Client: The target is a TPM domain-containing protein from Conyzicola, possibly just one domain of it.

Target sequence: MDPIDRHIADLEPLTTDELIEQRVSSLVGRAVNRQVWLLFLHADAVQSPLVMPISDLPATPTADDLDNWSYFITETTEAAGATSLIVVIERFAGTRLNDNDRAWARFVSDGCRQAGVPLRAVALSHRRGVRLVSDGEYRGGG

Starting nanobody, numbered sequentially: QVQLVESGGGLVQVGGSLRLSCVVSGSTFDGYRQGWYRQAPGKRREMVADIWDGGPKAYAGSVKGRFTISRDNAKKTSYLQMNNVKPEDTGVYYCRLGDKGSYWGQGTQVTVSS

The two are predicted to dock like this:
Amino acid sequence: MDPIDRHIADLEPLTTDELIEQRVSSLVGRAVNRQVWLLFLHADAVQSPLVMPISDLPATPTADDLDNWSYFITETTEAAGATSLIVVIERFAGTRLNDNDRAWARFVSDGCRQAGVPLRAVALSHRRGVRLVSDGEYRGGG
Amino acid sequence: QVQLVESGGGLVQVGGSLRLSCVVSGSTFDGYRQGWYRQAPGKRREMVADIWDGGPKAYAGSVKGRFTISRDNAKKTSYLQMNNVKPEDTGVYYCRLGDKGSYWGQGTQVTVSS
């Protein structure tokens, strides 16, 4: 495992949504790029040093890619020694999810479900900071 | 038979640059994820970068901003451009075809010296 920074080496368990939001705020912060991040948690909720920003994403995910993304989630979760993950959607816009954000959140959530990897949280990195996203904001018809 | 051949490894000074190539033969390349991994002595093989056909790229956080992955489907080749290298980048670099089953190259050694 490669350390990414000293705050990854801070091994406090992320056992609450507040702790997760604080960690994502420290690690990702307000949006400066358009990326999706995978962050990995061990069974004791301690964050793995493996941090995976993913760039150059199409506006919406391609359904045909789900198997490849599911396999990627499986491989990286195993490499991290992790049992769950956090997804961060980063883009330079406001605090409300747009259609593209919802499509990506659903797609990664579906990939996690197919991989059998629990999705602990979805976070949004926006123009002014970070907030957690509830399932209802991207699931269902709207 | 599927073959993956890495090239471009060698000795590089801290802060320097190196470009690795991976040529795939005996399999389709289009539509599949291509990855780069590395293994330092005494450590597990770790993921470095992946590239999906269609554009998305993933990087380990430790290399983000310093390394760039790219691909050329016509040549069935992926590239890993390593810039601003650090001593912790030393290791054997392997390419991988991200499909069902694992196809790996033999690896190419990268050694970062002071």

Consultant: The structures are computed models, so every effect on binding is a prediction rather than a measurement.

Client: Good or bad for binding: p.Gly31Lys in CDR1, with p.Trp52Phe and p.Gly54Ser in CDR2?

Consultant: Good, the predictions say, so this variant becomes the reference. Binder Phe52 keeps the tryptophan's packing against target Trp69 and Phe72 and adds Asn68. Ser54 supplies a hydroxyl that glycine lacks, hydrogen-bonding to target Asp65, while Lys31 retains its backbone bond to target Asn68. Binder Pro56 and Lys100 also pick up target Trp69 and Tyr71, respectively. No single mutation can take the credit.

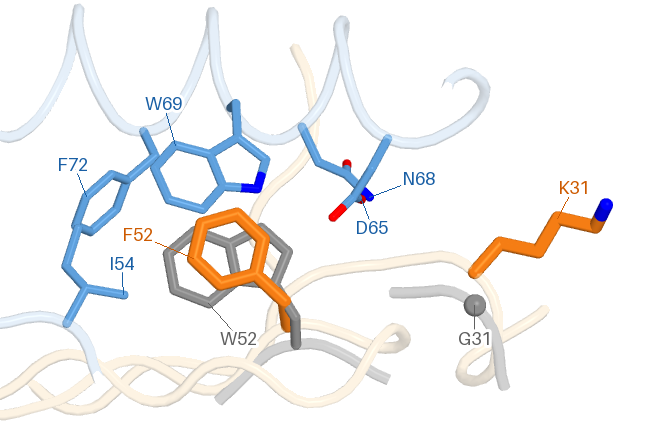
Mutations p.Trp52Phe and p.Gly31Lys, old side chains gray and new orange, with target Asp65, Asn68, Trp69 and Phe72 in blue. Here and below, any dashes link polar atoms that lie close in one sampled model; a bond that most other predictions lack is treated as absent in the text.

Client: What happens to binding if we go with p.Arg33Leu in CDR1?

Consultant: Predicted binding is roughly unchanged, and the reference stays. The arginine forms a salt bridge with target Glu75, hydrogen-bonds to the Asn68 backbone and rests against Asn68 and Phe72. Leucine gives up the salt bridge but keeps that packing, bonds to Asn68 through its own backbone and adds target Tyr71. Hydrophobic contact may make up for the missing charge.

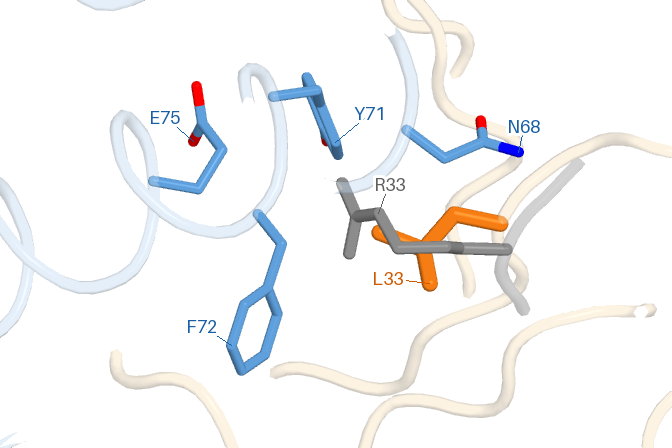
Mutation p.Arg33Leu beside target Asn68, Tyr71, Phe72 and Glu75.

Client: What would you expect from p.Lys31His and p.Phe52Tyr, together with p.Asp99Val in CDR3?

Consultant: Expect much weaker binding, likely, so none is kept. In the reference, Lys31 bonds to target Asn68, Phe52 sits against Asn68, Trp69 and Phe72, and Asp99 only grazes Tyr71 and Glu75. The variant has no reliably modelled binding position, so its contacts cannot tell us which mutation is responsible.

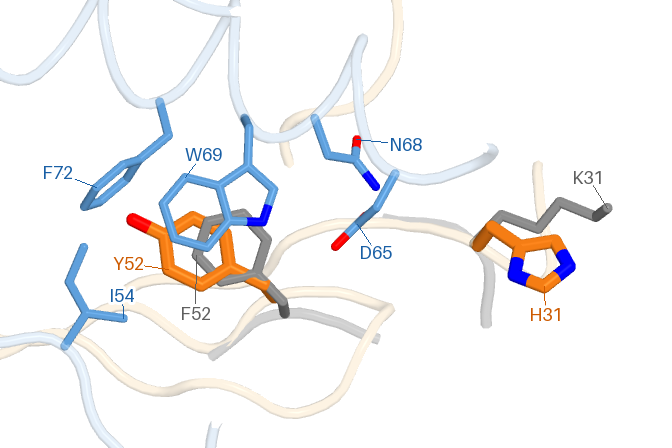
Mutations p.Phe52Tyr and p.Lys31His, overlaid on the reference pose near target Asn68, Trp69 and Phe72.

Client: Would the p.Thr28Asp variant bind better or worse than the reference?

Consultant: Neither; it is predicted to be about the same and is not adopted. Neither side chain at this CDR1 position holds a steady contact, so the added charge probably has little to act on. Binder Pro56 loses target Trp69, without evident cost.

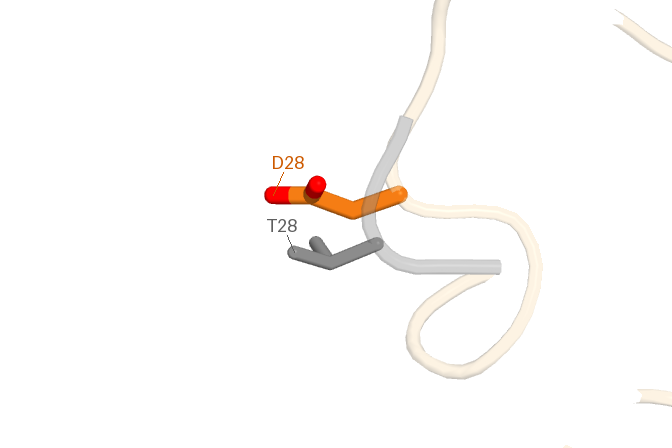
Mutation p.Thr28Asp, with no target residue close enough to draw.

Client: Is p.Phe52Val good or bad for binding?

Consultant: Very bad, by prediction, so Phe52 stays. Its ring lies against Asn68, Trp69 and Phe72 on a target helix, whereas with valine no dependable complex emerges. Tryptophan also covers those two aromatic residues, which suggests that valine is too small for the patch.

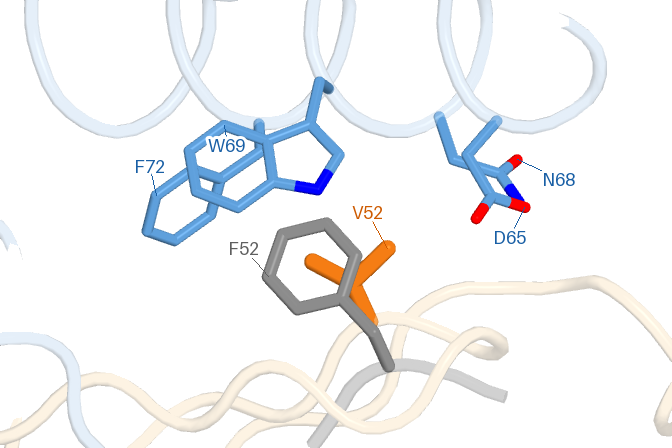
Mutation p.Phe52Val near target Asp65, Asn68, Trp69 and Phe72.

Client: What happens with p.Arg33Ile?

Consultant: Very little in the model, and the reference keeps arginine. Isoleucine lacks its salt bridge and hydrogen bond but, like leucine, packs against target Asn68, Tyr71 and Phe72. Binder Arg96 also gains a hydrogen bond to Tyr71. Again, a sizeable nonpolar side chain seems an adequate substitute.

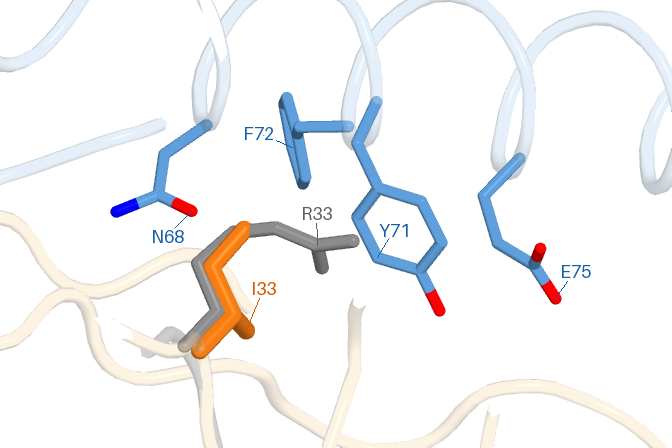
Mutation p.Arg33Ile beside target Asn68, Tyr71, Phe72 and Glu75.

Client: What would you expect if p.Arg33Gly were applied?

Consultant: Expect far weaker binding, so it is set aside. Glycine merely brushes target Asn68, leaving nothing in place of arginine's contacts with Phe72 and Glu75. The salt bridge from binder Lys57 to target Asp56 disappears too. The charge at position 33 appears replaceable, but its bulk seems necessary.

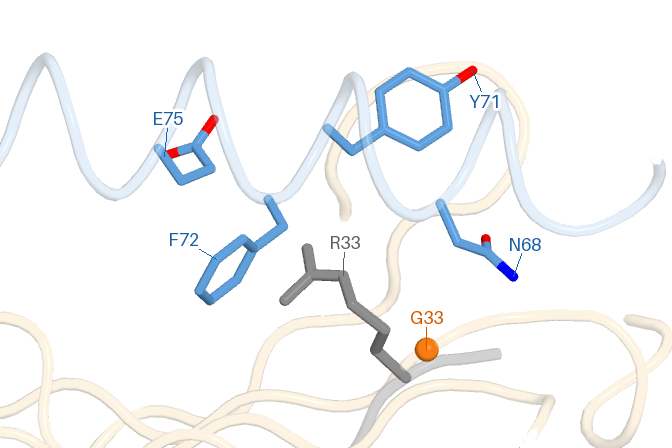
Mutation p.Arg33Gly beside target Asn68, Tyr71, Phe72 and Glu75.

Client: Would p.Ala58Ser in CDR2 bind better or worse than the reference?

Consultant: Much worse, as modelled, so alanine remains. Its methyl group nestles among target Met52, Ile54 and Phe72. Serine keeps only Ile54 and hydrogen-bonds to the backbone of target Pro53, while binder Tyr59 loses its own backbone bond to Pro53. The hydroxyl probably suits this greasy spot poorly and disturbs the neighbouring backbone pairing.

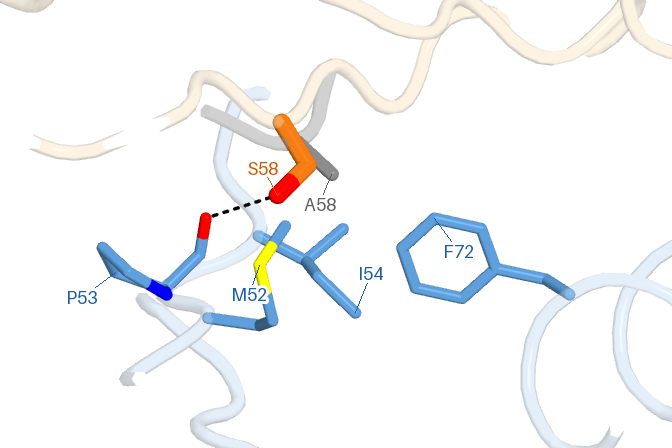
Mutation p.Ala58Ser among target Met52, Pro53, Ile54 and Phe72.

Client: Good or bad: p.Lys100Val in CDR3?

Consultant: Neither, according to the predictions, so the reference stands. Lysine leans on target Tyr71, and valine makes no lasting contact. That interaction apparently contributes little.

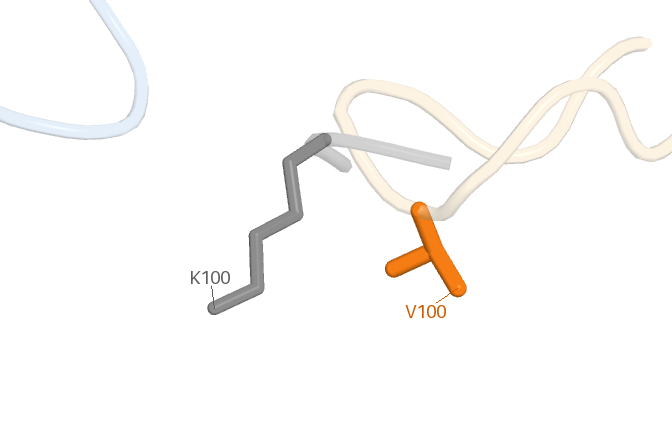
Mutation p.Lys100Val, with the old binder overlaid on the new pose and no target residue near enough to draw.

Client: What happens to binding with p.Tyr32Lys in CDR1?

Consultant: Predicted binding improves, and this becomes the reference. Neither tyrosine nor lysine steadily touches the target, and binder Ala58 even loses target Ile54, so the contacts don't explain the gain. A longer-range attraction to the target's acidic residues is possible, but that is conjecture.

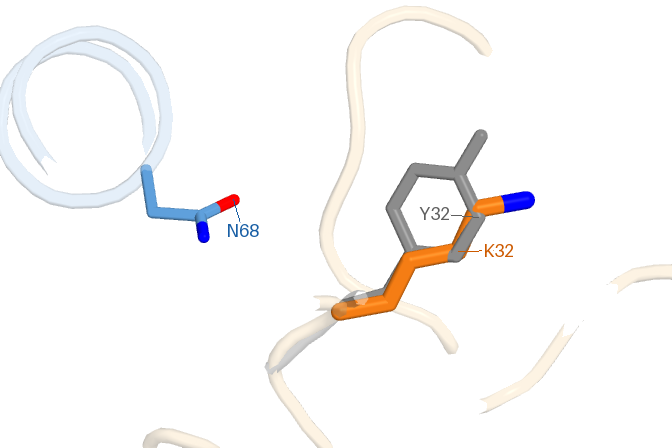
Mutation p.Tyr32Lys near target Asn68.

Client: What would you expect from p.Gly98Val in CDR3?

Consultant: Expect much weaker binding, so glycine is retained. It only skims target Asn68 and Glu75. Valine gains packing against target Tyr71, but binder Arg33 loses its hold on Asn68, and framework Met47 loses target Thr76. The branched side chain may nudge the surrounding interface out of place.

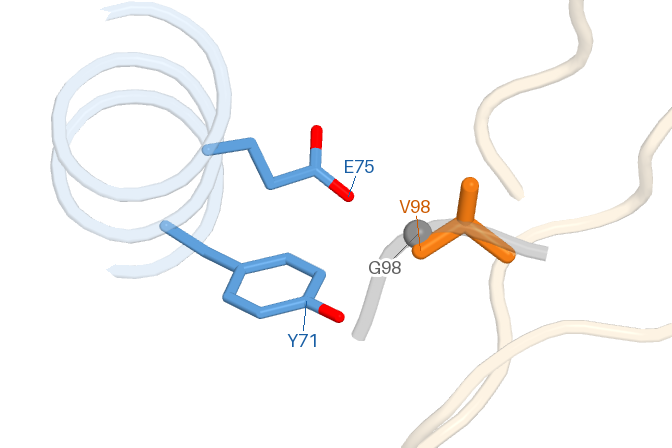
Mutation p.Gly98Val beside target Tyr71 and Glu75.

Client: Would p.Asp99Gly bind better or worse than the reference?

Consultant: Better, by prediction, making it the new reference. Aspartate hardly reaches target Tyr71, whereas glycine forms a backbone hydrogen bond to target Glu75. Shedding a negative charge and gaining flexibility plausibly lets the loop approach that glutamate.

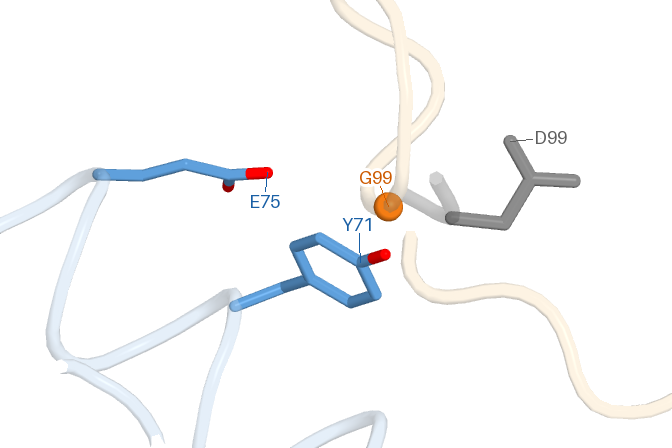
Mutation p.Asp99Gly beside target Tyr71 and Glu75.

Client: Is p.Arg33Val good or bad?

Consultant: Bad for predicted binding, so arginine stays. Valine touches only target Asn68, giving up Phe72 and Glu75, and binder Met47 loses target Phe72 and Thr76. Leucine and isoleucine both reach Phe72, so valine is probably just too short.

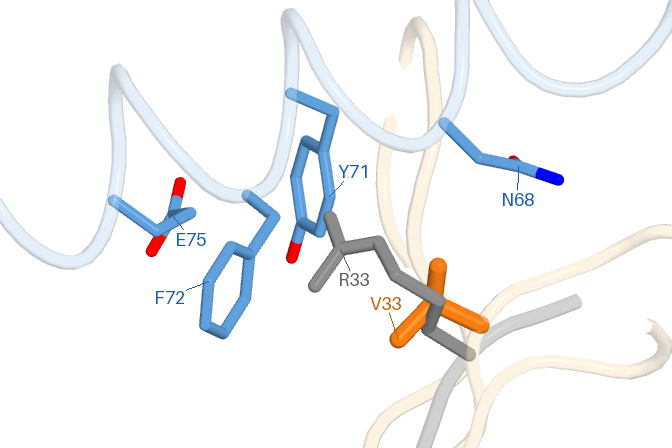
Mutation p.Arg33Val beside target Asn68, Tyr71, Phe72 and Glu75.

Client: What happens if we go with p.Asp50Gly in CDR2?

Consultant: Modelled binding gets weaker, and the mutation is dropped. Aspartate packs against target Phe72, though it sits near the like charge of Glu75. Glycine removes both the repulsion and the packing, and binder Arg33 no longer rests against target Asn68. Filling this space seems to matter more than relieving the repulsion.

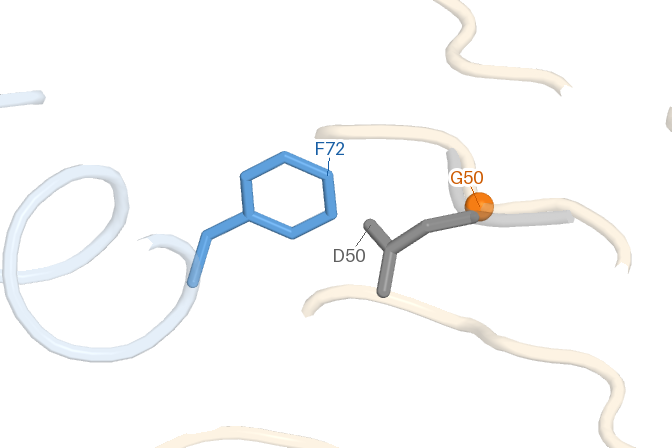
Mutation p.Asp50Gly beside target Phe72.

Client: What would you expect from p.Pro56Ala in CDR2?

Consultant: Expect far weaker binding, so proline is kept. Its ring contacts target Leu57, Pro58 and Trp69, while alanine holds only Leu57. Binder Ser54 also loses its bond to target Asp65. Proline likely provides both a packing surface and a rigid loop shape.

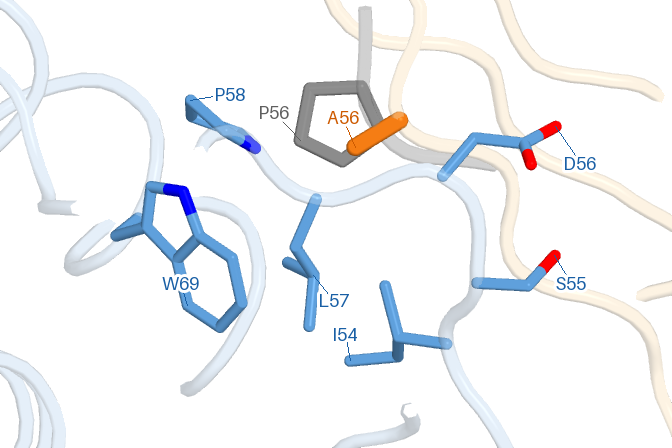
Mutation p.Pro56Ala near target Leu57, Pro58 and Trp69.

Client: Would a variant with p.Arg33Met, p.Ala58Trp and p.Gly99His bind better or worse than the reference?

Consultant: Much worse in the predictions, so none is carried forward. Met33 packs much as leucine does, without the salt bridge to target Glu75, and His99 loses glycine's backbone bond to that residue. Trp58 touches target Met52 and Pro53 but gives up Ile54 and Phe72, while binder Met47 loses target Met52 and Phe72. Crowding by tryptophan is plausible, but the three effects cannot be separated.

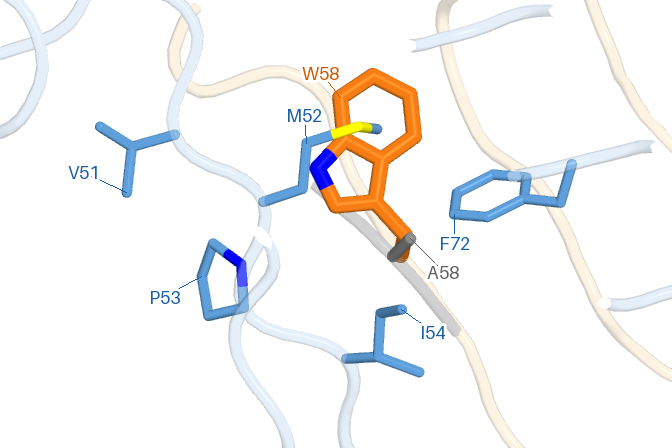
Mutation p.Ala58Trp among target Met52, Pro53, Ile54 and Phe72.

Client: Which design is best overall?

Consultant: The one carrying p.Gly31Lys, p.Tyr32Lys, p.Trp52Phe, p.Gly54Ser and p.Asp99Gly. It has a confidently modelled interface and is predicted to bind far better than the starting nanobody.

Its sequence: QVQLVESGGGLVQVGGSLRLSCVVSGSTFDKKRQGWYRQAPGKRREMVADIFDSGPKAYAGSVKGRFTISRDNAKKTSYLQMNNVKPEDTGVYYCRLGGKGSYWGQGTQVTVSS

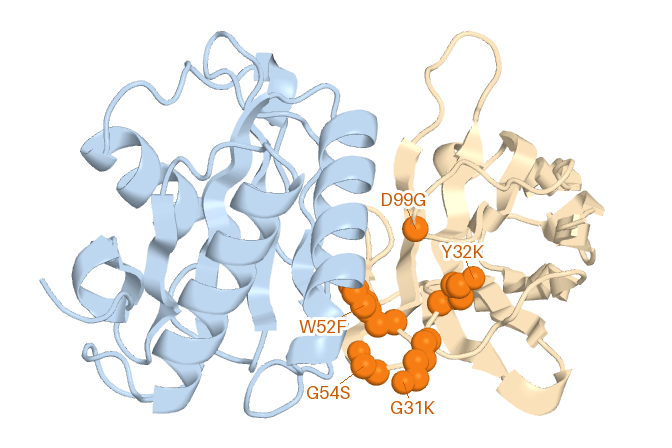
The whole final complex, target pale blue and binder pale orange, with side chains that differ from the start as orange spheres.

Client: What does this target want from a binder?

Consultant: The predictions favor close packing around target Phe72, supplied by binder Arg33, Met47, Asp50, Phe52 and Ala58. Position 52 appears to need an aromatic ring, position 58 a small nonpolar group, and position 33 enough reach, whether from arginine, leucine or isoleucine.

They also favor Pro56 against target Leu57, Pro58 and Trp69, next to backbone pairing from binder Lys57, Tyr59 and Gly61 to target Ser55, Pro53 and Val51. In the best model, binder Ser54 and Lys57 engage target Asp65 and Asp56. Glycine is preferred at 98 and 99, near target Glu75, and lysine at 32 for unclear reasons. Positions 28 and 100 tolerate the changes tried.

What the predictions disfavor is cutting positions 33, 50, 52 or 56 down to small side chains, putting a hydroxyl at 58, or adding bulk at 98.